A tryptophan on one of the target's helices marked the site, with small nonpolar side chains beside it and charged ones around the edges. The target was a MogA/MoaB family molybdenum cofactor biosynthesis protein from Cryobacterium, and its partner was a helical minibinder of 86 residues. All structures and binding outcomes described here came from calculation, not experiment.

Target sequence: MTTNTPTDATPRVAQIIVASTRAAAGIYPDRTGPVIDAWLVDRGWTVDALHVVPDGDRVGQALGAAIAARCDLVITTGGTGVSPHDETPEQTLPHLDRLIPGLAEELRRRGAASTPLALLSRGYVGVARGRTVVVNLPGSTGGVRDGLAVLDDVLPHLIDQLHGRDH

Starting binder: DDFFDFLESEEFLDAYRYFRKYKKKHGRKYILSLEEFLDLFREYKRERDKEAVYYLFKFVYAYYYRKHGRDEARELERRYLEILNQ

In silico complex, binder last:
């Protein structure tokens, strides 16, 4: 396991939202939230919340609260497919002032190398209120792993750019 | 065999859930004293093998390192090893 040395850099605060009706009901365990949490901690983030909520309005409410709390990053997992219960994109889009469609496309492209079903993901990546990066990831552990690998390449630069620390 | 294999293991998932329940029971999220973390290890150890306890330690060490720095994380590690030898 790789650990990062602490620095005097500005703290980075993240929240995680797991969109899963069955996990929220306790029917079976959330497997993606813990992966994202540990990944963020290993890379120096402060994760101040992990929410497991049913699909639909509860996702939008959790996003709204995280944005109001002025988090630097919110990662959602789940609810990005084409079924009627998959509402994470619809709950996410109203919060976003700016879309980053190239990054959303890259998340799908990297997932498609693993399974063509990744092309069915309807997730967004964007910025809310000039501060919070929001990333929709799929609900499978494989999709999360692929997505985090993409974020690893660009996320520190994106956050720094938004905070005026880039370059 | 890499970091994601560790994060996806059943052993890590069990340890992570235990840690979350323990933090919720004992107060503010992410603010626990050294002694509270050591009590977590003692409690988890009673019903689980050394490998499972090691997975919990790896996550807690990373968390503690980020919050308090290297010297305090090394003290946590030293105390954890004492607990394992009991």

At the outset, F3, F4 and L7 of the binder's first helix gathered around that tryptophan, target W39. F12, L13 and Y16 of the binder's second helix covered target P34, while F59 and R66 of its fourth helix reached target A38 and G44. Each round changed the template, the best binder so far, and was judged against it.

In round 1, R48->G was predicted to be damaging. This loop arginine had no steady contact with the target, yet with glycine the complex could not be placed reliably. Added backbone flexibility may have unsettled the binder's fold.

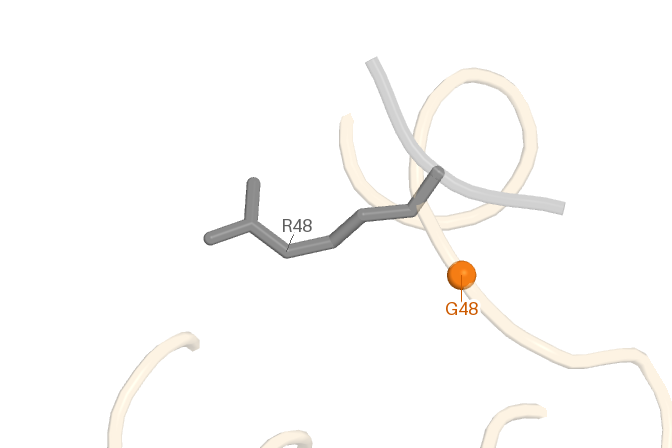
R48->G, with no target residue near enough to draw; close-ups show old side chains in gray, new ones in orange and target residues in blue. The close-ups each come from a single predicted structure, whose polar contacts are dashed; some don't hold up in repeat predictions, and the text doesn't count them.

Round 2, F6->Y/L7->V, was expected to enhance affinity greatly and became the template. Neither aromatic residue at position 6 held a steady contact. In the first helix, L7 had rested on target V35 and W39, whereas the shorter valine met V35 and A38. Binder F3 also gained target A38, and binder R20 lay against target L50 and hydrogen-bonded to its backbone. Binder F4 lost target W39, and binder D5 its salt bridge to target R145. The smaller side chain may have let the helices settle differently, although the two changes were not tested separately.

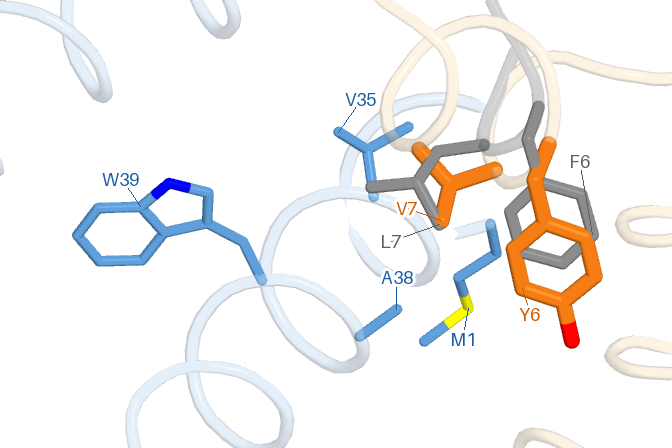
F6->Y/L7->V with target V35, A38 and W39.

R17->K, in round 3, was predicted to be tolerated, with no real gain, and the template stayed. The arginine, on the second helix, had leaned on target P29 near the like-charged R31. Lysine kept the charge and only grazed P29, suggesting that this contact contributed little.

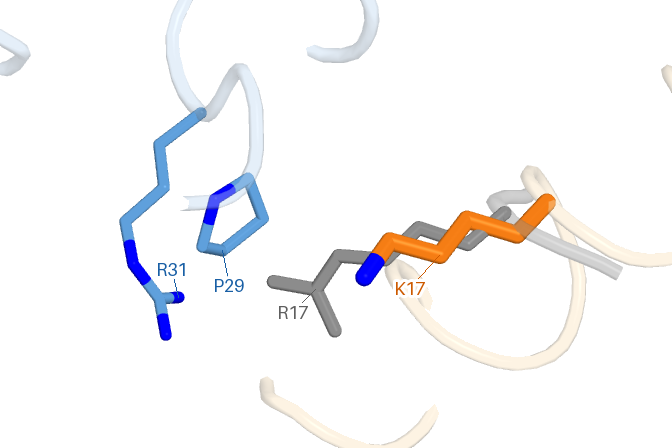
R17->K with target P29 and R31.

Computed binding went down sharply with F3->Q/V7->A in round 4. F3 had spanned target A38, W39 and D42, and V7 had covered V35 and A38. The variant had no dependable docking position, probably because a polar amide and a methyl group left too little hydrophobic surface on the first helix.

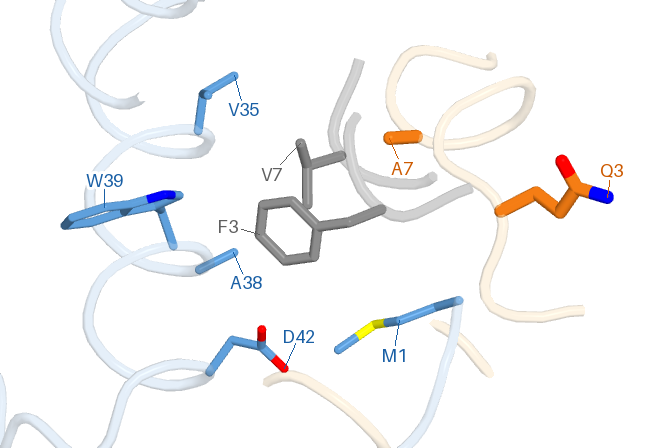
F3->Q/V7->A laid onto the earlier pose, with target V35, A38, W39 and D42.

Round 5 tried Y6->F/E10->D, and computed binding was essentially unchanged, so the template was retained. Aspartate preserved the salt bridge from the second helix to target R31, and binder L13 picked up target P29. Position 6 still made no steady contact. That phenylalanine could return without evident cost pointed to V7 as the likelier source of the gain in round 2.

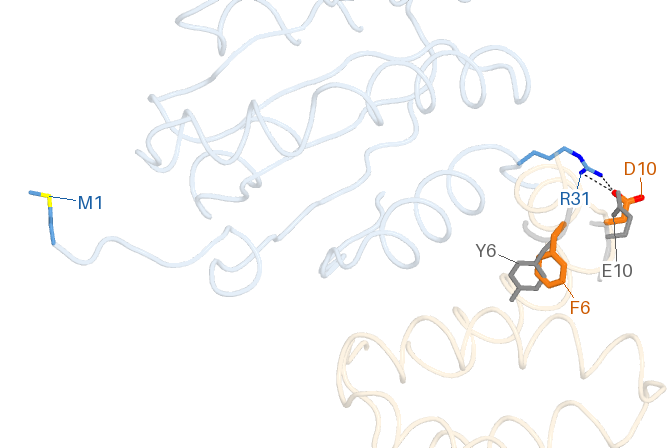
Y6->F/E10->D with target M1 and R31.

The calculation disfavored D2->N in round 6. Neither residue, just ahead of the first helix, engaged the target steadily, and binder F4 even regained target W39, so the contacts did not explain the decline.

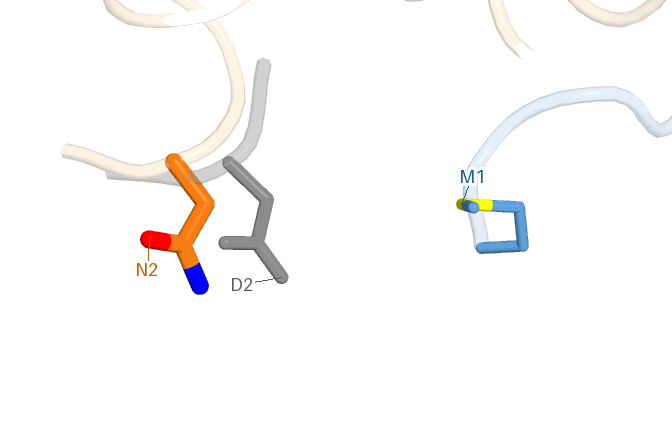
D2->N with target M1.

With L13->E/R66->Y, round 7 was predicted to bind far more weakly. L13 had covered target P34, and R66 had lain against target G44 from the fourth helix. No trustworthy pose remained. A carboxylate against proline or a rigid ring in place of flexible arginine could each have been responsible.

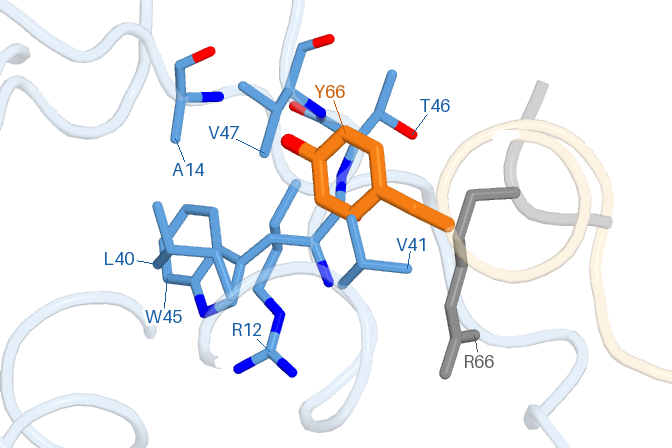
R66->Y laid onto the earlier pose, with target residues including V41, W45 and T46.

In round 8, R20->L/A62->L was expected to reduce affinity greatly. Leucine at position 20 could not supply arginine's hydrogen bond to the backbone of target L50, and it made no steady contact. A62, on the fourth helix, had just brushed target V41, while its bulkier replacement met target P84 in a different pose. Loss of an anchor, crowding, or both may have displaced the binder.

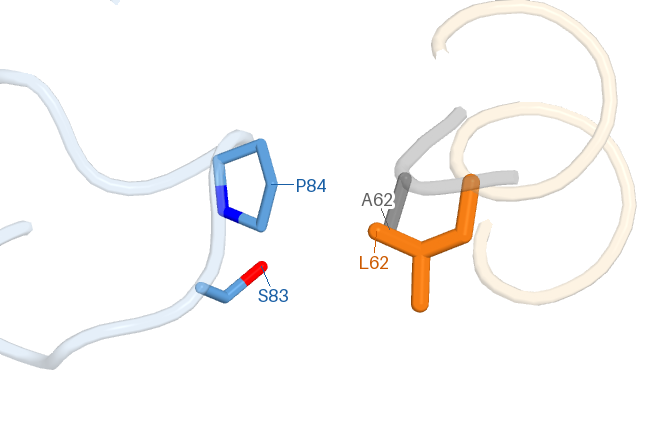
A62->L with target S83 and P84, the old binder laid onto the new pose.

F4->L/Y65->L was strongly disfavored by the calculation in round 9. The ring of F4 had reached target V35, R145 and L148, but leucine kept only R145. On the fourth helix, position 65 lost its contact with target P6. A broad aromatic side chain seemed better able to bridge the neighboring target helices, though the pairing left the blame uncertain.

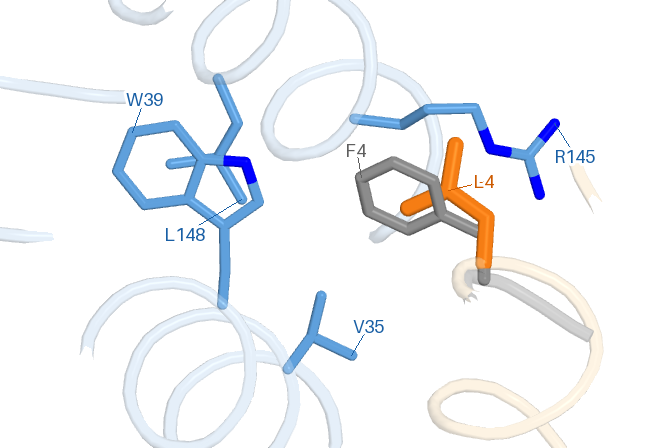
F4->L with target V35, W39, R145 and L148.

Round 10, R20->M/K58->M, was predicted to be severely damaging, and the binder's placement became uncertain. K58, on the fourth helix, had no steady target partner. Methionine at position 20 offered much of arginine's length but no donor for the backbone of target L50, a plausible cause of the loss.

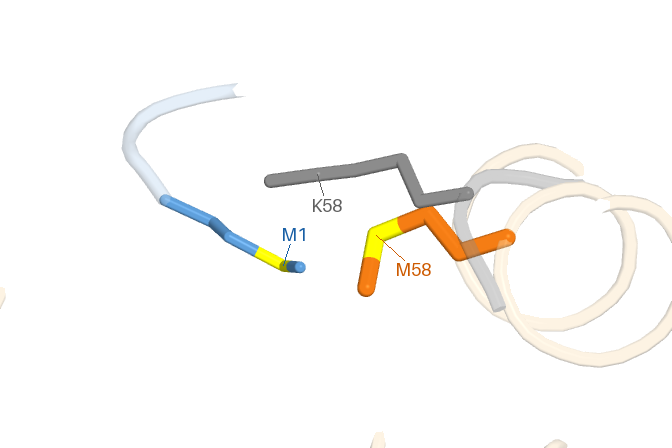
K58->M laid onto the earlier pose, with target M1.

Computed binding went down with R66->M/R70->K in round 11. Methionine still lay against target G44, and position 70, in the fifth helix, had no steady contact before or after. Elsewhere, the salt bridge between binder E8 and target R145 disappeared. Touching G44 was evidently not enough, and arginine's polar tip may have mattered near the target backbone.

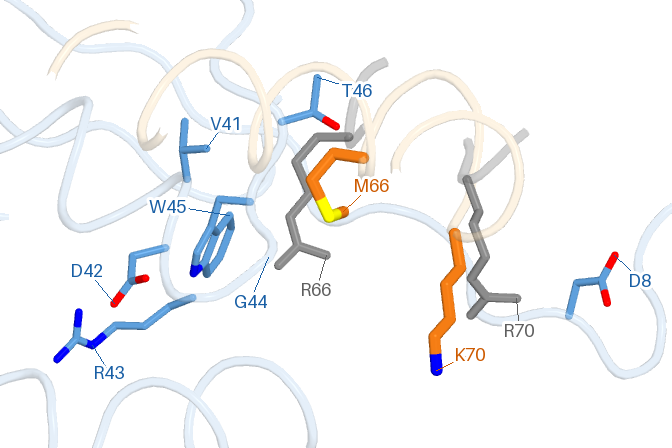
R66->M/R70->K with target residues including D42, G44 and W45.

The round 12 variant, L13->K/R20->L, was predicted to bind much more weakly and could not be docked with confidence. L13 had rested on target P34, and lysine would bring a positive charge near target R31. The side chain that bonded to target L50 was also gone again, so lysine could not be singled out.

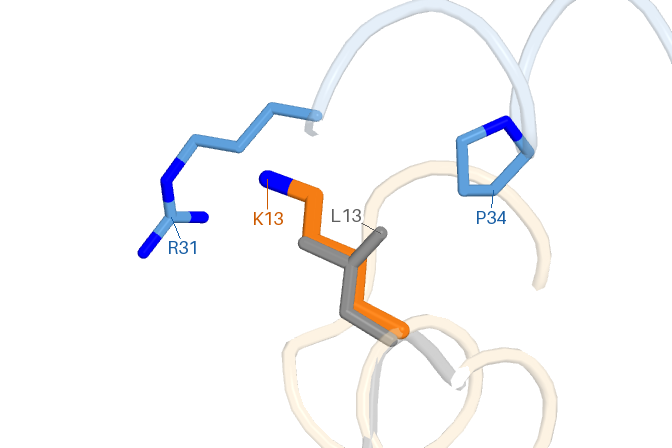
L13->K laid onto the earlier pose, with target R31 and P34.

E8->S/K58->Q, in round 13, was expected to reduce affinity substantially, and it gave no reliable pose. Serine, short and neutral, could not replace the salt bridge from E8 on the first helix to target R145. K58 lacked steady contacts, but it had also been replaced in round 10, so an indirect role remained possible.

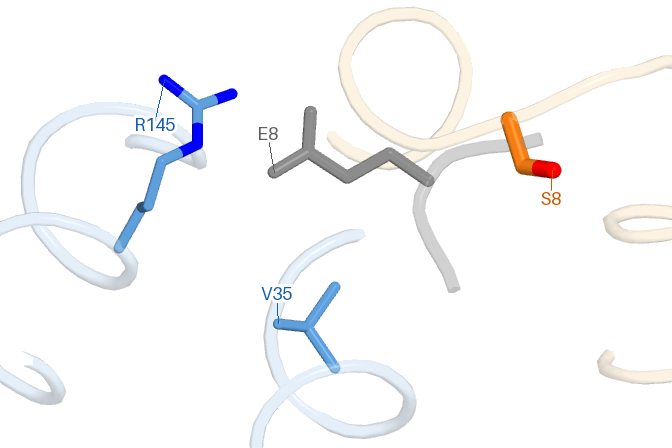
E8->S laid onto the earlier pose, with target V35 and R145.

For F59->L/R66->E in round 14, computed binding dropped steeply. F59 had lain on target D37 and A38, and R66 on G44. The binder moved to another pose in which neither replacement held a steady contact. The fourth helix had lost a ring and reversed a charge near acidic target D37 and D42, and either could have loosened it.

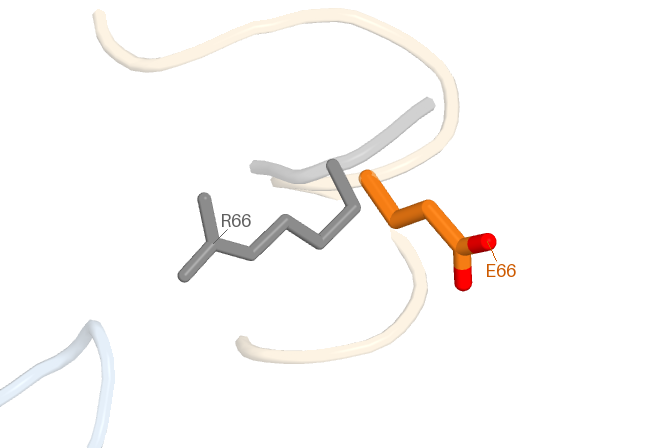
F59->L/R66->E, the old binder laid onto the new pose, with no target residue near enough to draw.

Round 15, L13->Q/Y65->R, was predicted to be advantageous and became the template. Where leucine had covered target P34, glutamine lay along target R31 and hydrogen-bonded to its backbone. R65 gave up the tyrosine's contact with target P6, and binder F4 regained target W39. A neutral amide may have suited this polar edge better than the charged residues tried earlier, although its effect was not isolated. The apparent dispensability of P6 also cast more suspicion on F4->L in round 9.

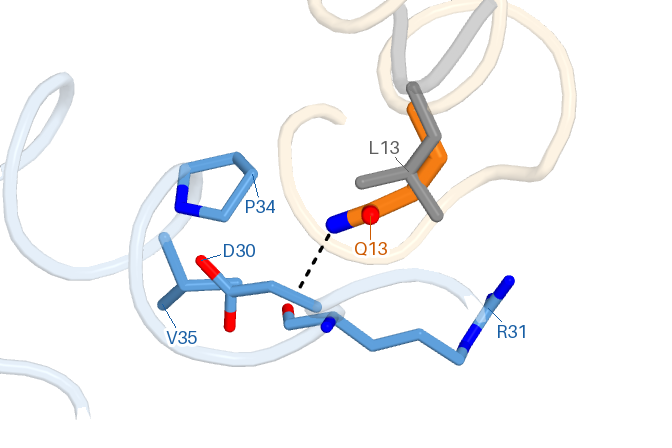
L13->Q with target D30, R31, P34 and V35.

In round 16, D1->M was favored by the calculation and was carried forward. Neither N-terminal residue touched the target steadily, and binder F59 lost target D37. The contacts offered no explanation for the gain.

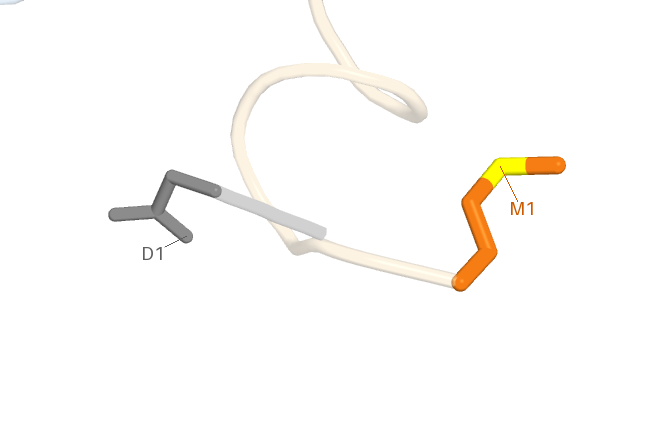
D1->M, the old binder laid onto the new pose, with no target residue near enough to draw.

The best design overall thus carried D1->M/F6->Y/L7->V/L13->Q/Y65->R. It was predicted to bind far more tightly than the starting binder, with a confidently modelled interface.

Final binder: MDFFDYVESEEFQDAYRYFRKYKKKHGRKYILSLEEFLDLFREYKRERDKEAVYYLFKFVYAYYRRKHGRDEARELERRYLEILNQ

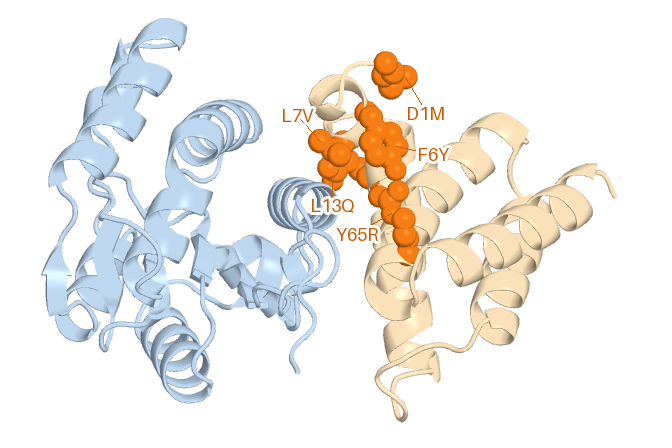
The final complex, with the target in pale blue, the binder in pale orange and side chains that differ from the start as orange spheres.

The predictions favored a hydrophobic center on target P34, V35, A38, W39 and L148, covered by aromatic binder residues F3, F4, F12 and F59, with a compact valine at position 7. Binder Y16 added a ring against target P34 and a hydrogen bond to D37, though neither it nor F12 was varied. Around that center, the favored designs placed acids at binder positions 8 and 10, opposite target R145 and R31. They also offered hydrogen bonds to the target backbone, from binder Q13 to R31, binder R20 to L50 and binder R66 to G44. Conservative changes at binder positions 6, 10 and 17 appeared to be tolerated.

The calculations argued against shrinking the contacting rings, removing the acid at position 8, replacing R20 or R66, putting a charge at 13 or adding bulk at 62, although all these warnings came from paired changes. They also disfavored glycine at 48 and asparagine at 2, so even positions without a steady target contact could not be assumed free to vary.